This walk-through concerns the single-stranded DNA-binding protein from Ruoffia and an 84-residue minibinder designed against it.

Target sequence: MNKAMYVGRIVRDVKRNKVGQNGRVVNNVIAINHYQKDANGERRADFIPFVAWNHLADLLHNYTAKGQQIAITGKMQSRKYTDSDNNDRYVIECLVEELTLLQSRDSDDSKQKQTDNNQVEQTQSADIQIDEESIRAVMN

Starting binder sequence: NPYYSPEQREAWDAFMDVADQVPDDALLELINAFNAYRDSKRELFREYRRIAAGGENGPEIRELFKAMAIMFGYDEEEVEAELQ

The structures and the changes in binding described here all come from computational models; none of them was measured in an experiment.

Trial 1 made a single mutation in the binder, E to D at position 29, and was compared with the starting design, which served as the first reference. Predicted affinity rose. Position 29 lies on helix 2. In the reference, E29 had only an unfavorable neighbor, the target's D83, which carries the same negative charge. The shorter D29 was still close to D83, but its side chain now hydrogen-bonded to Y81 and S84, including the backbone of S84, and it packed against Y81 and D83. Elsewhere, the binder's W12 gained packing against the target's V11. A likely reason for the rise is that the new hydrogen bonds outweighed the remaining charge repulsion. D29 was carried forward, and this design became the reference.

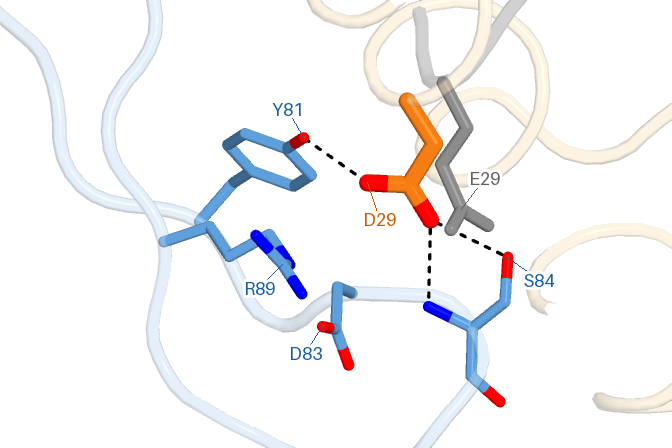
Close-up of E29D, with the old side chain in gray, the new one in orange and the target's Y81, D83, S84 and R89 in blue. Dashes in these pictures mark polar contacts in a single prediction; the discussion ignores those that don't recur across predictions.

Trial 2 changed S to T at position 5, in the binder's N-terminal loop. Predicted affinity stayed about the same, so the reference was kept. Neither S5 nor T5 held a lasting contact with the target, and the two side chains are alike: both are small and carry a hydroxyl, with T adding one methyl group. The one difference was at a neighbor, where the side chain of Q8 lost its hydrogen bond to the backbone of the target's R43. The flat result probably reflects a position that faces away from the target's surface.

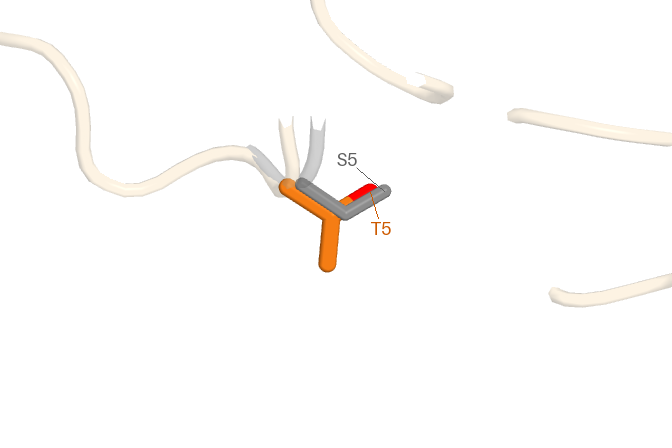
Close-up of S5T, where no target residue lies close enough to be drawn.

Trial 3 combined three mutations: L to I at position 28, R to F at position 38 and M to Q at position 71. Predicted affinity fell by a large margin, and the reference stood. In that reference, L28 on helix 2 packed against the target's P49, Y81 and V91. R38, in a loop, formed a salt bridge with D46 while sitting near the like-charged R44. M71 on helix 4 packed against A45 and F47, and its backbone hydrogen-bonded to the backbone of A45. The model could not place the new complex with confidence, so there are no new contacts to compare. Q is polar where M had been greasy, and F cannot form the salt bridge that R38 had made; either could have hurt, but the three mutations cannot be separated here.

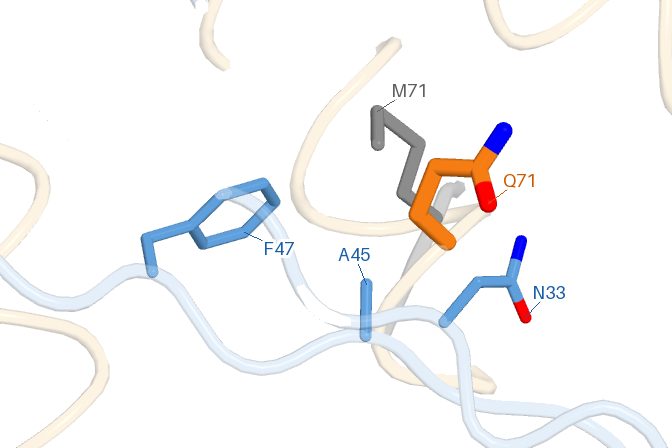
Close-up of M71Q, with the target's N33, A45 and F47 drawn.

Trial 4 paired L to W at position 27, on helix 2, with I to H at position 51, on helix 3. Predicted affinity fell, and the pair was dropped. On paper the contacts looked richer. L27 had packed against the target's R12 alone, whereas W27 reached V11, R12 and V29. I51 had scarcely touched S84, whereas H51 hydrogen-bonded to R89. The only listed loss was a hydrogen bond from the backbone of P2 to R43. These contacts do not explain the fall. It is a useful caution: more contacts do not guarantee a better prediction.

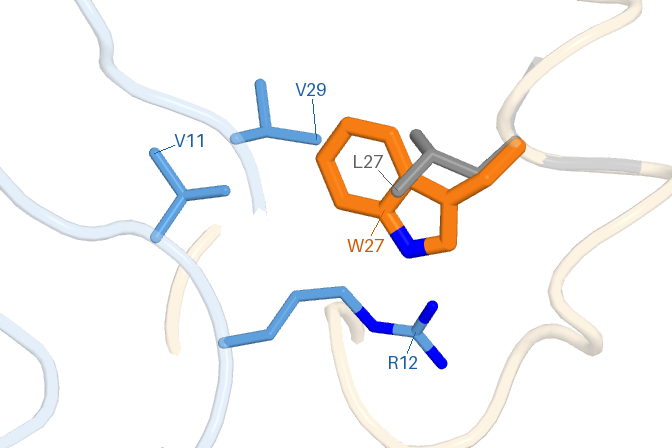
Close-up of L27W, with the target's V11, R12 and V29 drawn.

Trial 5 brought together Y to H at position 3, Y to I at position 4 and R to I at position 50. Predicted affinity was about level with the reference, which remained in place. Y3 had packed against the target's Y35; H3 instead made a backbone hydrogen bond to R43. Y4 had packed against N33 and hydrogen-bonded to it, while I4 held no lasting contact. R50, on helix 3, had formed salt bridges with D83 and D85 despite the nearby, like-charged R89, and the uncharged I50 kept none of this. Q8, W12 and D29 each lost a contact too. On the other side, D25 gained a side-chain hydrogen bond to the backbone of S84, and N32 packed against V91. These gains may have offset the losses, though the combination does not show how much each position mattered.

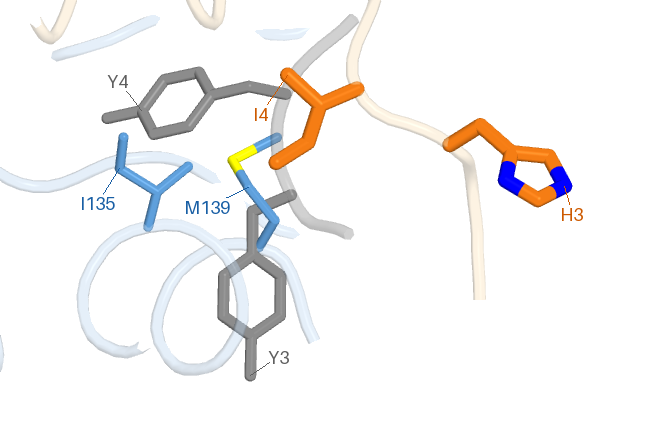
Close-up of Y3H and Y4I, with the old binder laid onto the new pose and the target's I135 and M139 drawn.

Trial 6 returned to position 28 with a single mutation, L to F. Predicted affinity fell, and L28 was retained. F28 kept the packing against the target's P49, Y81 and V91 and added R79. Since no contact was lost, the contact list alone does not account for the result. One possible reason is size: the bulkier aromatic ring may fit this greasy site less comfortably than L does.

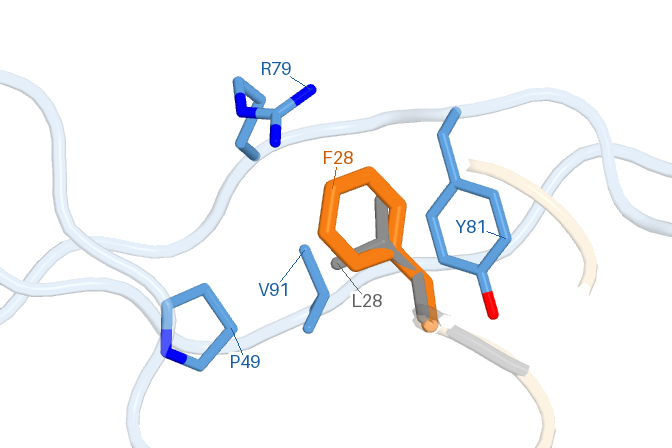
Close-up of L28F, with the target's P49, R79, Y81 and V91 drawn.

Trial 7 changed P to R at position 2, near the binder's N-terminus. There was next to no change in predicted affinity, and P2 stayed. The backbone of P2 had hydrogen-bonded to the target's R43, and R2 made no lasting contact. The positive charge of R would not be expected to favor a place beside the equally positive R43. Even so, losing that one hydrogen bond had little predicted cost.

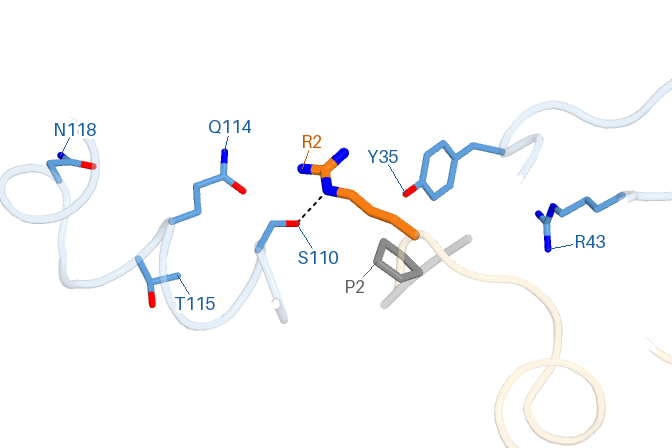
Close-up of P2R, with the target's Y35, R43, S110, Q114, T115 and N118 drawn.

Trial 8 tested position 28 again, this time with L to A. Predicted affinity dropped steeply, and the reference was unchanged. A28 still packed against the target's Y81 and V91 but no longer reached P49. Contacts were also lost from P2 to R43, from W12 to V11 and from D29 to the backbone of S84. The likeliest reason is that A is too small to fill the space L28 occupies, leaving less greasy surface buried. Taken with the previous single mutation at this position, the result suggests that both a larger and a smaller side chain are less suitable than L.

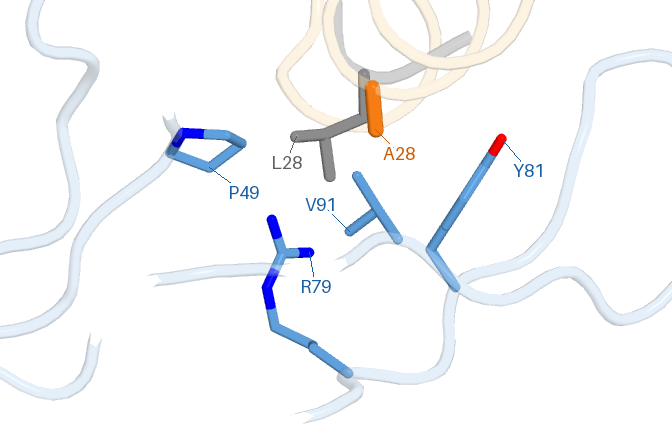
Close-up of L28A, with the target's P49, R79, Y81 and V91 drawn.

Trial 9 replaced F with E at position 72, on helix 4. Predicted affinity held roughly steady, and F72 was kept. The aromatic ring of F72 had packed against the target's A45 and F47, while E72 made only glancing contact with R43, R44, A45 and F47. Hydrogen bonds from P2, Y4 and Q8 were lost as well. That such a drastic swap cost so little may be because the negative charge of E suits the two nearby arginines, compensating for the lost greasy packing.

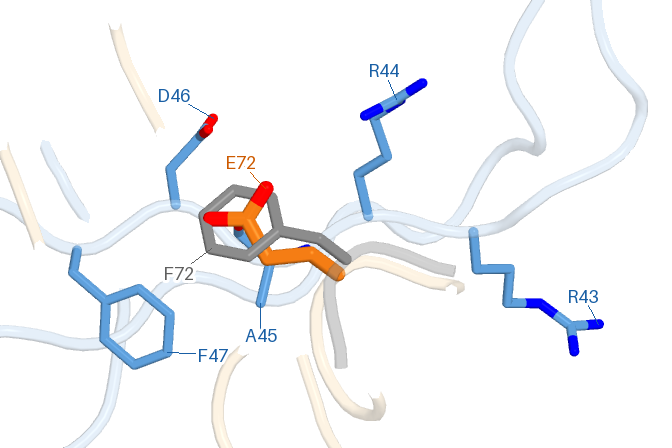
Close-up of F72E, with the target's R43, R44, A45, D46 and F47 drawn.

Trial 10 joined N to S at position 1, Y to W at position 4 and D to S at position 25. Predicted affinity rose, and all three mutations were carried forward into a new reference. N1 had made no lasting contact, whereas S1 hydrogen-bonded to the target's N33. W4 kept both the packing and the hydrogen bond that Y4 had made with N33. On helix 2, D25 had packed against Y81 and D83; S25 kept only D83. The backbone hydrogen bond from P2 to R43 was lost. Removing a negative charge beside the negative D83 may have helped, but the gain belongs to the three mutations together.

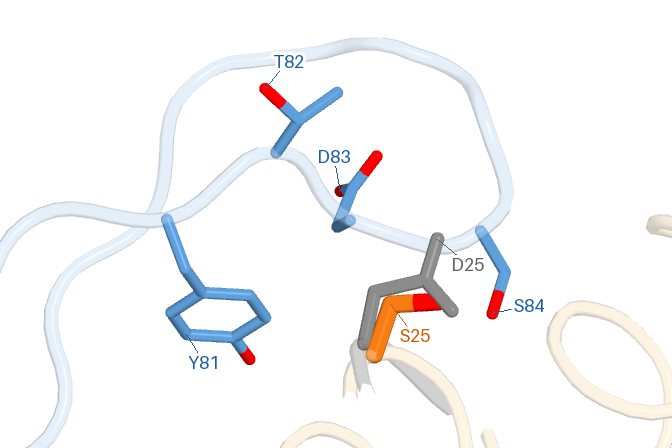
Close-up of D25S, with the target's Y81, T82, D83 and S84 drawn.

Trial 11 changed Y to N at position 3. Predicted affinity was essentially unchanged, so Y3 remained. Y3 had packed against the target's N33 and Y35, and the smaller N3 kept only Y35. Elsewhere, the backbone of D29 gained a hydrogen bond to Y81. The aromatic ring at position 3 therefore seems to add little here.

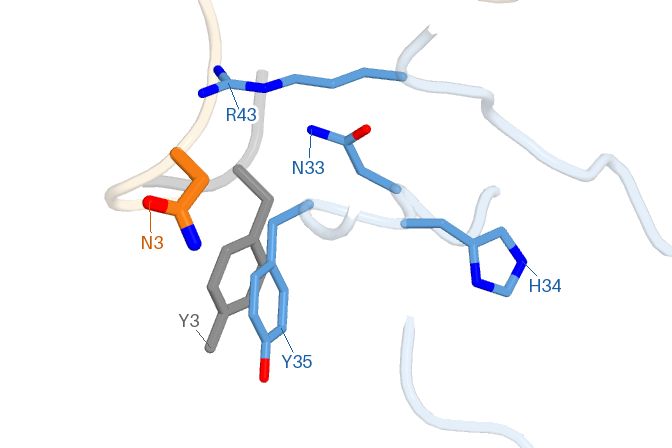
Close-up of Y3N, with the target's N33, H34, Y35 and R43 drawn.

Trial 12 tested Y to F at the same position 3. Again predicted affinity barely moved, and the reference stood. F differs from Y only in lacking the hydroxyl. F3 kept the packing against the target's N33 and Y35, and its backbone added a hydrogen bond to N33. The hydroxyl of Y3 had made no hydrogen bond to the target, which probably explains why its removal mattered so little.

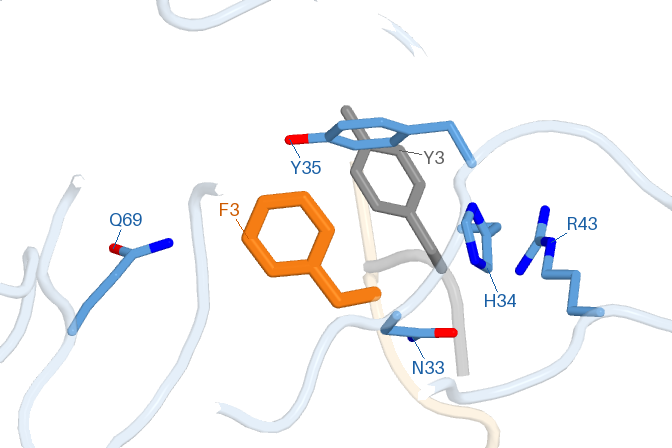
Close-up of Y3F, with the target's N33, H34, Y35, R43 and Q69 drawn.

Trial 13 combined Y to M at position 3 with F to I at position 15, on helix 1. Predicted affinity rose, and both mutations were carried forward into a new reference. M3 only grazed the target's N33, Y35 and R43. F15 had packed against V11 and F47, while I15 kept F47 alone. Meanwhile L27 gained packing against V29, and F72 against A45. The smaller I15 may have let its greasy neighbors settle more closely, but with two mutations made together, neither can be given the credit.

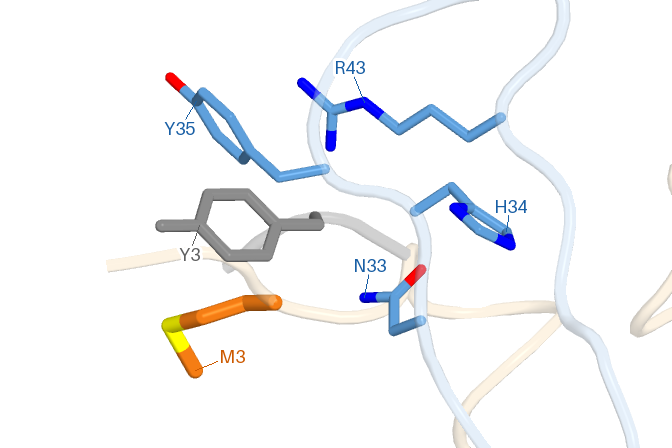
Close-up of Y3M, with the target's N33, H34, Y35 and R43 drawn.

Trial 14 changed D to L at position 20, on helix 1. Predicted affinity fell sharply, and D20 was kept. D20 had formed salt bridges with the target's R12 and K66, and its side chain had hydrogen-bonded to the backbone of D13. It did so despite lying near the like-charged side chain of D13. L20 only packed against D13, and a new contact between N32 and V91 did not make up the difference. The probable reason is charge: L cannot pair with two positive residues, and it leaves them without their negative partner.

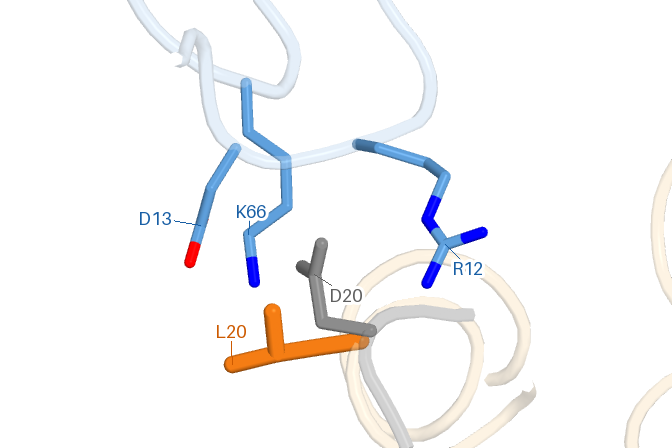
Close-up of D20L, with the target's R12, D13 and K66 drawn.

Trial 15 grouped P to I at position 2, M to H at position 68 and M to L at position 71. Predicted affinity fell by a wide margin, and none of the three was kept. I2 made only passing contact with the target's N33 and Y35. On helix 4, H68 still packed against F47, as M68 had. L71 kept the backbone hydrogen bond to A45 and the packing against F47 but lost its packing against A45. N32 also gained packing against V91. Such modest changes do not explain so large a fall. The more polar H in a greasy patch is one suspect, but the trial does not isolate it.

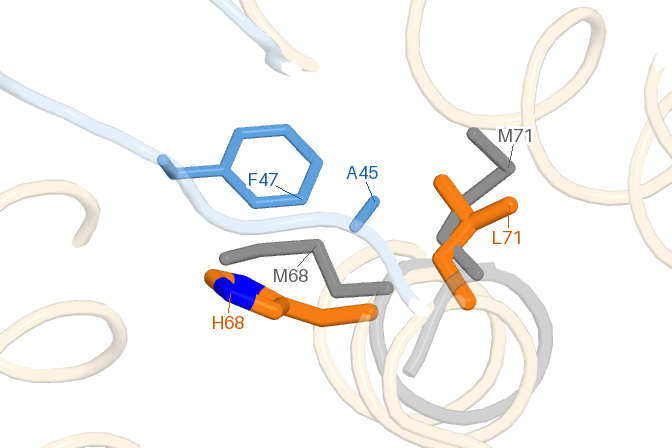
Close-up of M71L and M68H, with the target's A45 and F47 drawn.

Trial 16 paired D to S at position 29 with R to E at position 38. Predicted affinity came out about even, and the reference was kept. S29 still hydrogen-bonded to the target's Y81, through both side chain and backbone, but lost the contacts D29 had made with D83 and S84. E38 lost the salt bridge R38 had formed with D46, and also left behind the like-charged R44. Q8 and R50 each lost a contact, while S25 moved from D83 to Y81. Relief from the like charges near D83 and R44 may have balanced the lost bonds.

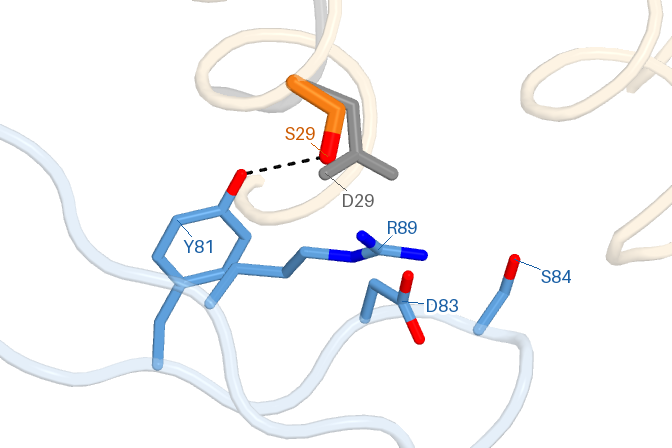
Close-up of D29S, with the target's Y81, D83, S84 and R89 drawn.

The overall best design is therefore the reference from trial 13. It carries N1S, Y3M, Y4W, F15I, D25S and E29D, and its predicted affinity is far higher than that of the starting design.

Final binder sequence: SPMWSPEQREAWDAIMDVADQVPDSALLDLINAFNAYRDSKRELFREYRRIAAGGENGPEIRELFKAMAIMFGYDEEEVEAELQ

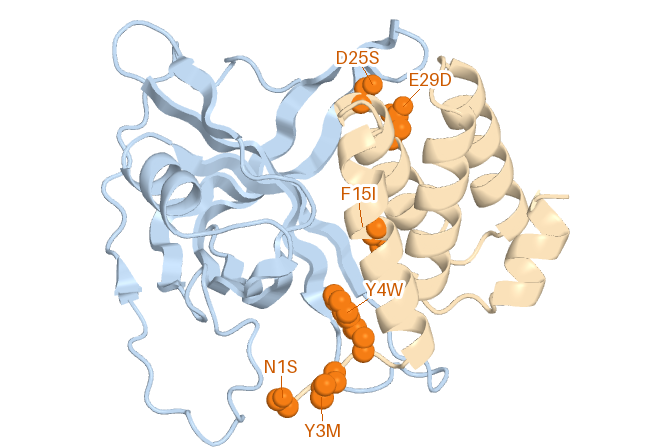
The whole final complex, with the target in pale blue, the binder in pale orange and the side chains that differ from the start shown as orange spheres.

For this target, the predictions most clearly favor two positions as they stand. Position 20 wants a negative side chain to pair with the target's R12 and K66; a greasy one there is to be avoided. Position 28 wants a medium-sized greasy side chain against P49, Y81 and V91, with L predicted better than either F or A. At position 29, D was predicted better than E, and S was tolerated, though only alongside a change at position 38. On helix 4, M68 and M71 cover the greasy patch around A45 and F47. Changes there came with large predicted losses, but always in combinations, so keeping both is prudent rather than proven. Position 72 is more forgiving, accepting even E. The N-terminal loop also tolerates much: single changes at positions 2, 3 and 5 hardly mattered, while S1, W4 and M3 arrived within favorable combinations. I15 did too, so its own share remains uncertain. Lastly, contacts should not simply be counted: W27 with H51, and F28 alone, gained contacts yet were predicted to bind less well.